# Designing a minibinder against a Variovorax DUF2383 protein

The target is a DUF2383 domain-containing protein from an unclassified Variovorax.

Target sequence: MNNSQNQELHAVLKRFDPDTLVETVRELGEDWAKANSSASSLEETRKTLLAKLTREYMNNGLRSGAAGERAKSVSVSSAEQSALADERYEQHLDLMVQAREYSDITRVRYDMGKMRLELMRSQMATVRQEMSFSRFAT

Starting binder: SSPAQELLEEIKDFFEEIVEYPVSPEDVEEVYEQLLNIMKESGFFSEEQFEELEEKYDELIEKLEN

Structure prediction before any mutation:
């Protein structure tokens, strides 16, 4: 084994610390899975929230006023427009955007972690092959 | 700075780490293309930020050739 090849192998093993890298990539994948699930949950519940808020506006319109007074019917369309403008709906949309943004960030980090792991494995295989080849050449 | 800019700096740091190990210019180009695809799919980055990544790629290729 020549000195240059031994130094190269040692540098790769020291810098990557394979067990730590594998664990780090696993944690990145878990972080992304959690972030994606959170974003998906908010996206999947948006219409349910809108329907609930629309129903609230319809019910409030039907129960308005003093005793014995009946307000005009609130149309589904009018109640829906009120629900779309409701601060609770706007906050849900803001949370959806933020959650999807964070999911995208964690996805990129996970993908980079996987690229780093693949590079480590490729580099270790190359160095080991060179060492084996050099042994036969002597 | 913005979350996108912070993530871009992480991407550039990752890219720079690649040249600490013997890799071919083809390997660097493959990683660059993968990073571009990830950034494009997110819709998260500005055209100026794509230019910053390209500048880093050119820097790293030049280092490998010298």
């Amino acid at each position: 084994m020549n000195n240059s090849q031994n130094q190269e192998l040692h540098a790769v093993l020291k810098r990557f610390d394979p067990d730590t890298l594998v664990e780090t990539v696993r944690e990145l994948g878990e972080d992304w899975a959690k972030a994606n699930s959170s974003a998906s949950s908010l996206e999947e519940t948006r219409k349910t929230l809108l329907a609930k808020l629309t129903r609230e506006y319809m019910n409030n319109g039907l129960r308005s006023g003093a005793a014995g007074e009946r307000a005009k019917s609130v149309s589904v369309s009018s109640a829906e427009q009120s629900a779309l403008a409701d601060e609770r709906y706007e906050q849900h949309l803001d949370l959806m955007v933020q959650a999807r943004e964070y999911s995208d960030i964690t996805r990129v980090r996970y993908d980079m972690g996987k690229m780093r792991l693949e590079l480590m494995r490729s580099q270790m295989a190359t160095v080991r092959q060179e060492m084996s080849f050099s042994r036969f050449a002597t | 700075s913005s979350p996108a800019q912070e993530l871009l700096e992480e991407i550039k740091d990752f890219f720079e780490e690649i040249v600490e190990y013997p890799v071919s210019p083809e390997d660097v180009e493959e990683v660059y293309e993968q990073l571009l695809n990830i950034m494009k799919e997110s819709g998260f980055f500005s055209e100026e930020q794509f230019e910053e990544l390209e500048e880093k790629y050119d820097e790293l290729i030049e280092k490998l050739e010298n």

All structures and changes in binding described here are computational predictions, not measurements.

## Helix 2 and its neighbours

The first mutant of the binder is S42T/F44Y. S42, in helix 2, grazes target D104, and the loop residue F44 lies against target E101 and I105. Predicted affinity is essentially unchanged. T42 rests more fully on D104, and Y44 keeps the ring's contacts while hydrogen bonding to E101. Such a bond may do little more than replace one to water. The starting design remains the running best, and each mutant is built on and compared with the running best.

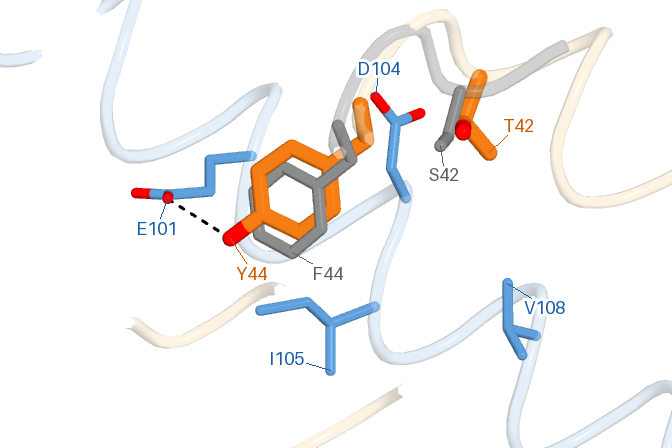
F44Y/S42T beside target E101, D104, I105 and V108, with old side chains gray, new ones orange and target residues blue. Dashes in these pictures mark polar contacts in a single prediction; the text goes by what most predictions agree on, which may be fewer bonds.

Next comes E20R/L35Q. E20, in helix 1, only brushes target R15, while L35, in helix 2, sits against target M112 and M115. The predicted effect is strongly negative, and the mutant is dropped. The model cannot place it with confidence, so there are no new contacts to inspect. A polar amide probably suits the methionines poorly, though an arginine near R15 could also be repelled.

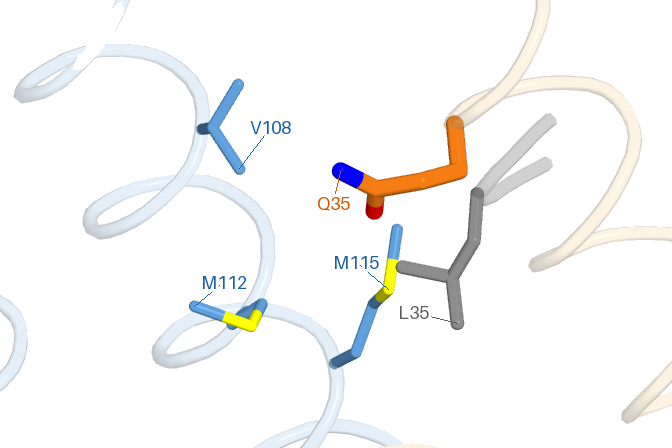
L35Q with target V108, M112 and M115.

E17Q/I38M alters both helices. E17 forms a salt bridge with target R116, and I38 contacts target V108 and D111. Predicted affinity holds about level, so neither substitution is kept. Q17 hydrogen bonds to R116, and the longer M38 additionally reaches target M112 and M115, while binder Y21 loses target Q123. Either both substitutions are tolerated, or extra packing offsets a weaker polar contact.

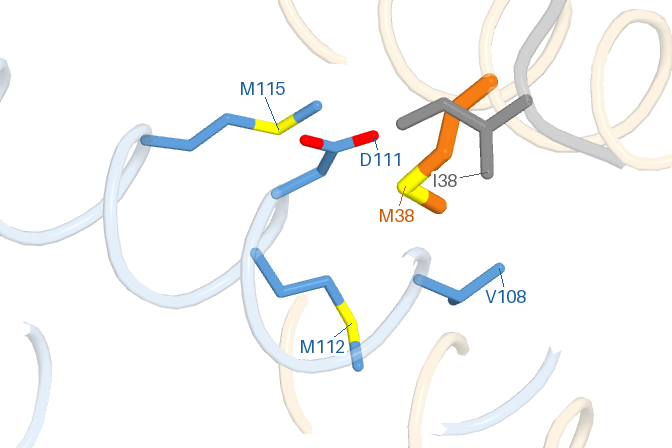
I38M among target V108, D111, M112 and M115.

## The nonpolar face of helix 1

F14K/F44M replaces two aromatic rings. F14, in helix 1, lies across target M112, M115 and R116, and F44 covers target E101 and I105. Predicted affinity decreases sharply, and the pair is discarded. No reliable binding arrangement emerges. Lysine would bring positive charge to a largely nonpolar patch bordered by arginine, a plausible cause, although losing the F44 ring may matter too.

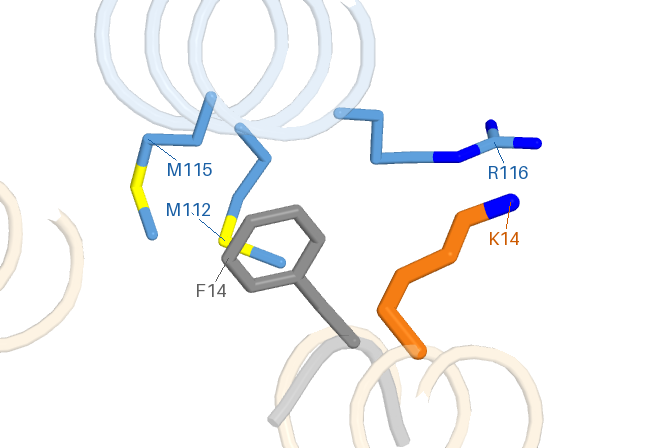
F14K facing target M112, M115 and R116.

In I11E/Y21W, the old isoleucine touches target V108 and M112, and the old tyrosine, in the loop after helix 1, touches target R15, F16 and Q123. The predicted effect is negative, leaving the running best as it is. E11 keeps M112 and forms a salt bridge with R116. W21 gives up R15 but gains target L119 and M120. Among other rearrangements, binder F14 loses M112. The new contacts may not repay the cost of stripping water from a carboxylate and accommodating a larger ring.

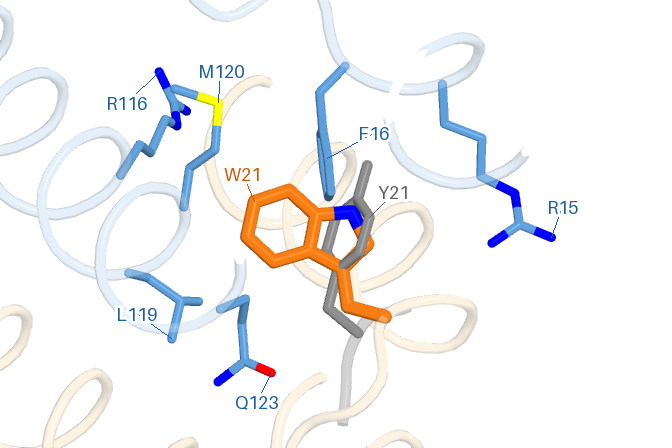
Y21W with target R15, F16, R116, L119, M120 and Q123.

F14L/E20K changes the ring that spans target M112, M115 and R116, along with the glutamate at the fringe of target R15. Predicted affinity decreases, and this mutant is also set aside. L14 retains M112 and R116 but falls short of M115, K20 has no lasting partner, and binder L7 picks up target R109. Leucine seems to cover the patch less completely than phenylalanine, though the charge reversal may contribute.

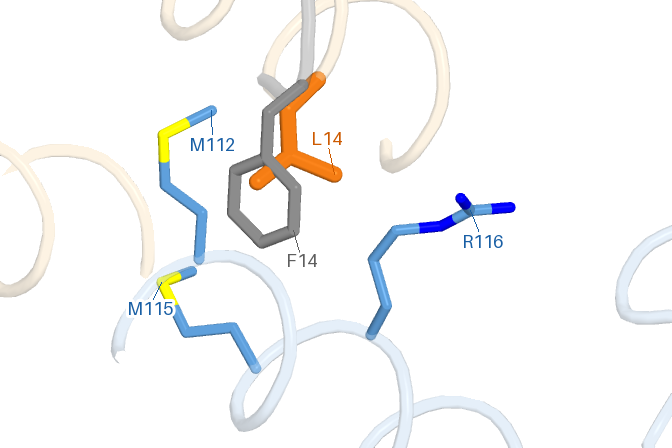
F14L against target M112, M115 and R116.

F14R/V23I again replaces the ring over the target's methionines and R116, and enlarges a loop valine that skims target L119. The predicted effect is large and negative, so F14 and V23 stay. R14 puts its positive charge near R116, and the binder settles in a different position. I23 makes no consistent contact, and binder Y21 loses target Q123. Repulsion combined with lost nonpolar packing is the likely explanation, consistent with the lysine mutant.

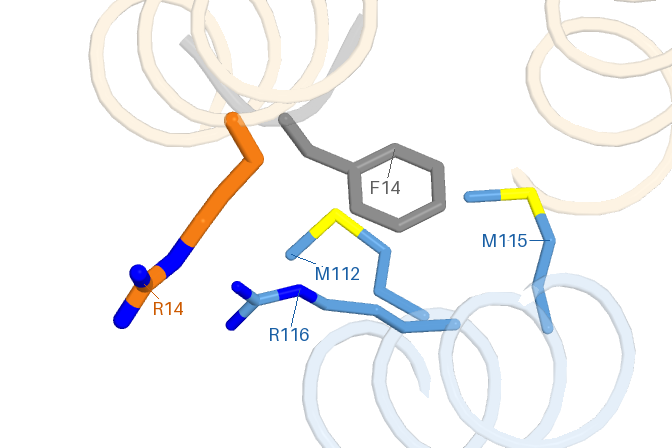
F14R near target M112, M115 and R116.

L7Y/L35Q changes a leucine in each helix: L7 meets target I105 and V108, and L35 meets target M112 and M115. Predicted affinity decreases steeply, and neither substitution is adopted. The modelled complex is too uncertain to interpret. Both mutants containing L35Q behave this way, which casts suspicion on the glutamine without isolating it. Tyrosine may also be too bulky for position 7.

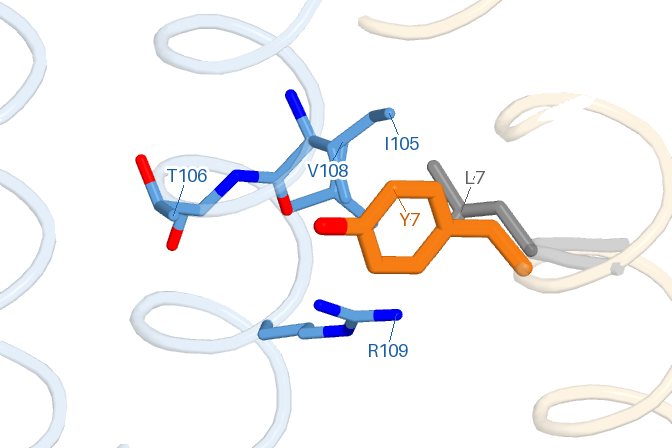
L7Y, overlaid on the earlier design's pose, with target I105, T106, V108 and R109.

## The acidic edge of helix 1

A4V/E17D enlarges an alanine that has no regular target partner and shortens the glutamate paired with target R116. Predicted affinity increases, and this mutant becomes the running best. V4 lightly touches target E101 and I105, and D17 preserves the salt bridge. Elsewhere, binder I11 loses target V108, binder Y21 loses target Q123 and binder F44 loses target E101. The contacts do not readily explain the gain. Valine may add nonpolar surface, or the less flexible aspartate may pair with arginine at lower entropic cost.

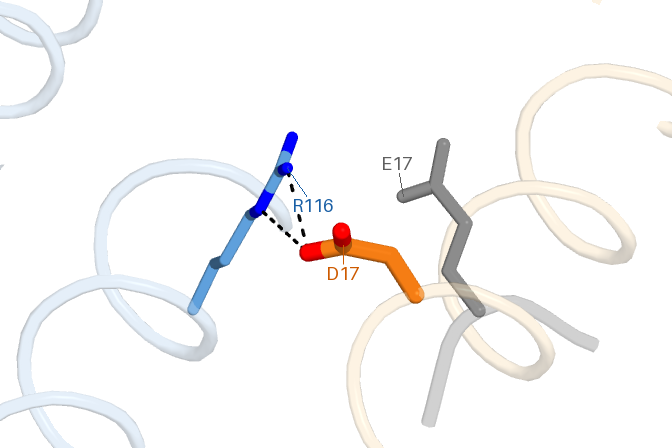
E17D beside target R116.

On this new background, E10K/D17N replaces the acids that form salt bridges with target R109 and R116, respectively. The predicted effect is heavily negative, and both acids are retained. The model finds no convincing way to dock the mutant. Neither salt bridge can survive these substitutions, and lysine would face a positively charged arginine, so lost charge complementarity is the probable cause.

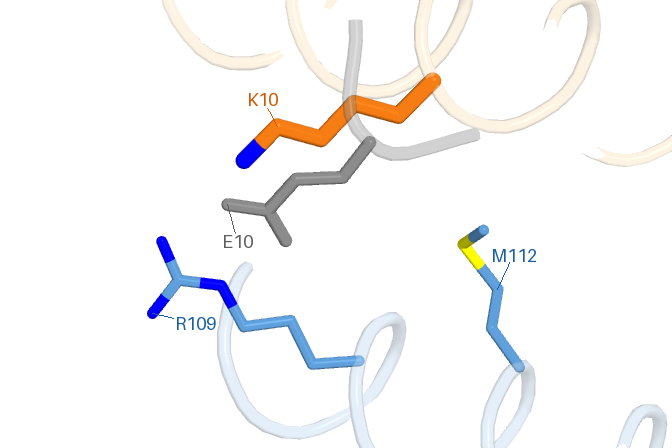
E10K with target R109 and M112.

V4K/E10Q changes the valine at the margin of target E101 and I105, and the glutamate that lies along target R109 and pairs with its charge. Predicted affinity decreases greatly, so the running best stands. K4 merely grazes E101, and Q10 hydrogen bonds to R109. Binder I11 and F44 recover their lost contacts, but binder Y21 loses target F16, and binder P22 loses a backbone hydrogen bond to target Q123. That loosened loop, or added positive charge on a helix facing arginines, could be responsible.

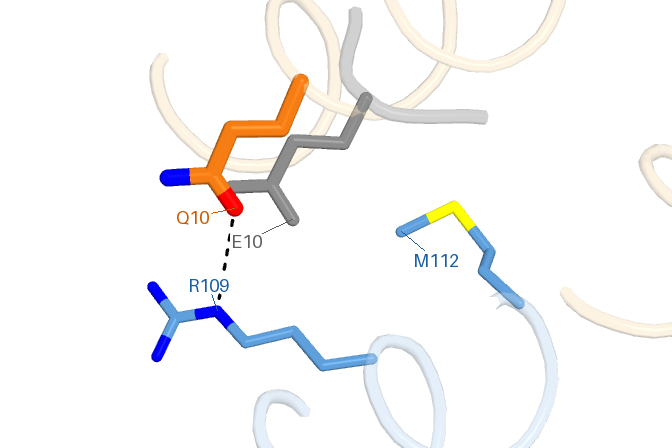
E10Q next to target R109 and M112.

E10Q/D17R returns to the binder's salt bridges with target R109 and R116. The predicted effect is again severely negative, and the mutant goes no further. No trustworthy complex is obtained. As with E10K/D17N, one acid is neutralized and the other reversed, which suggests that this pair of target arginines poorly tolerates a net positive charge opposite it.

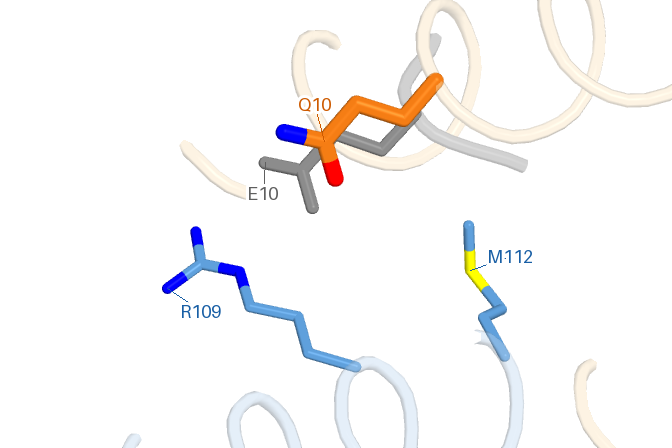
E10Q with target R109 and M112.

E10L/P22A removes the acid facing target R109, plus a loop proline that rests on target V127 and hydrogen bonds through its backbone to target Q123. Predicted affinity decreases by a wide margin, and both substitutions are rejected. L10 contacts R109 and target M112 without any charge pairing, while A22 loses hold of the target. Binder Y21 now makes a backbone hydrogen bond to Q123, and binder I11 regains target V108. Proline's rigidity may help shape the loop, but its loss cannot be separated from that of the salt bridge.

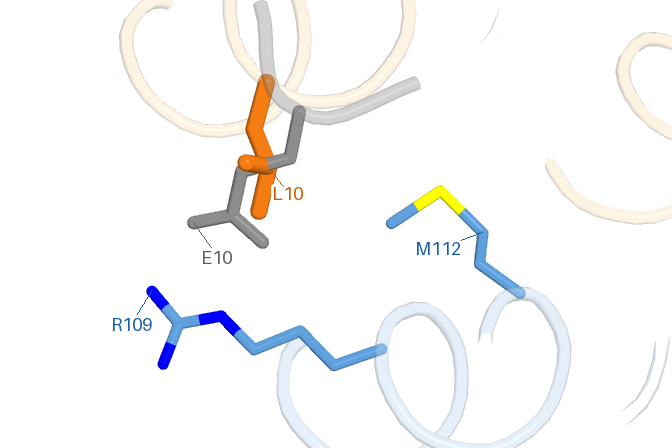
E10L alongside target R109 and M112.

## Helix 1, the loop and the start of helix 2

L7F/V23A enlarges the leucine on target I105 and V108 and trims the valine that brushes target L119 and Q123. The predicted effect is strongly negative, so the running best is unchanged. F7 keeps the leucine's partners and adds target R109 and M112, while A23 meets target S122. These contacts give no obvious reason for the decline. A ring may crowd this site, as was suspected for tyrosine, or the loop may need its valine.

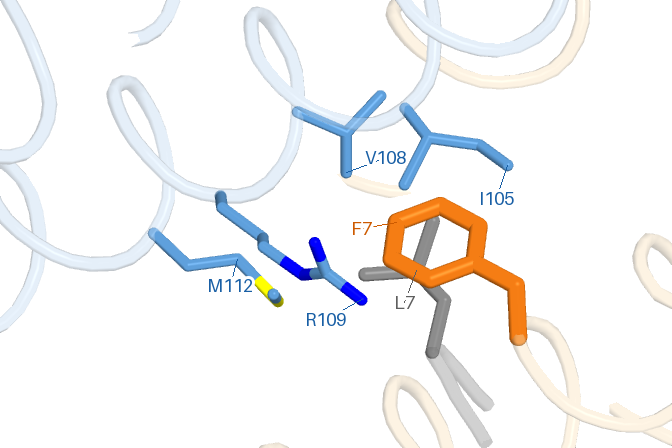
L7F among target I105, V108, R109 and M112.

E10Q/V31M neutralizes the partner of target R109 and lengthens a helix 2 valine at the edge of target M115 and L119. Predicted affinity stays about the same, and the mutant is not carried forward. Q10 hydrogen bonds to R109, and M31 settles against M115. Binder I11 regains target V108, binder I38 reaches target R107, and binder E41 forms a salt bridge with R107. Position 10 can therefore do without its charge here, perhaps through compensation. The earlier E10Q mutants may have suffered mainly from their accompanying K4 or R17.

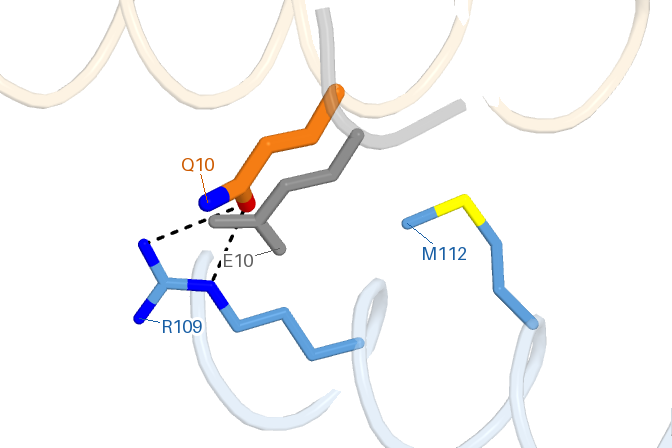
E10Q facing target R109 and M112.

In P3V/Y21L, the old proline just reaches target I105, and the old tyrosine lies against target R15 and F16, hydrogen bonding to the R15 backbone. Predicted affinity decreases, so the pair is left behind. V3 sits more firmly on I105, and binder I11 regains target V108. L21 touches F16 and target L119 but loses R15 entirely. Tryptophan also gave up R15, suggesting that tyrosine's shape and hydroxyl suit this spot, although neither substitution was tested alone.

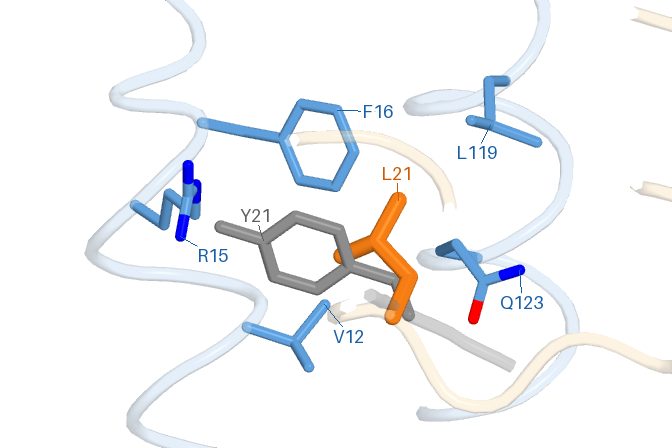
Y21L with target V12, R15, F16, L119 and Q123.

I11V/V31A shrinks the isoleucine touching target M112 and the valine lying loosely by target M115 and L119. The predicted effect is positive, and this mutant becomes the running best. V11 and A31 keep the same partners, so the contacts leave the improvement unexplained. Smaller side chains may let the helices seat more comfortably, and alanine favors helix formation more than valine does.

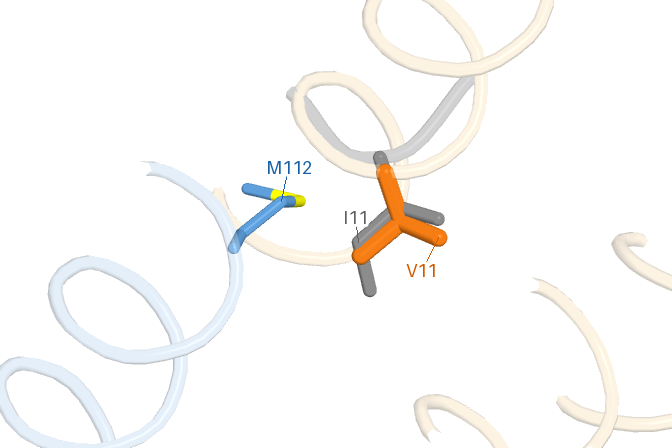
I11V beside target M112.

## The whole interface

The best design overall carries A4V/I11V/E17D/V31A. Its predicted affinity is much higher than that of the starting binder, and its interface is modelled with confidence.

Final binder: SSPVQELLEEVKDFFEDIVEYPVSPEDVEEAYEQLLNIMKESGFFSEEQFEELEEKYDELIEKLEN

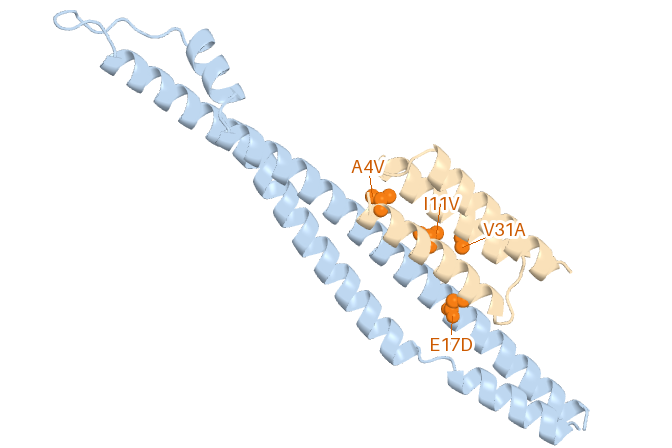
The final complex, with the target pale blue, the binder pale orange and side chains that differ from the start shown as orange spheres.

## What the target wants from a binder

The predictions favor nonpolar coverage of the target's helical strip formed by I105, V108, M112 and M115. Binder F14 lies at its centre, supported by L7, V11, L35 and I38. Phenylalanine is preferred at 14, leucine at 7 and 35, and small nonpolar residues at 4, 11 and 31. Extra bulk and extra contacts do not reliably raise predicted affinity.

Beside this strip, the predictions favor acids opposite target R109 and R116, supplied by binder E10 and D17. Glutamine can be tolerated at either position in some combinations. At one end of the interface, they favor binder Y21 against target R15 and F16, and binder P22 against target Q123 and V127, with binder I18 nearby on target R116 and L119. At the other end, binder position 44 accepts phenylalanine or tyrosine near target E101.

The changes to avoid are positive charge at binder positions 4, 10, 14, 17 and 20, polar side chains at 11 and 35, and aromatic rings at 7. Because every mutant carries two substitutions, these preferences are inferences from pairs, and are firmest where several mutants agree.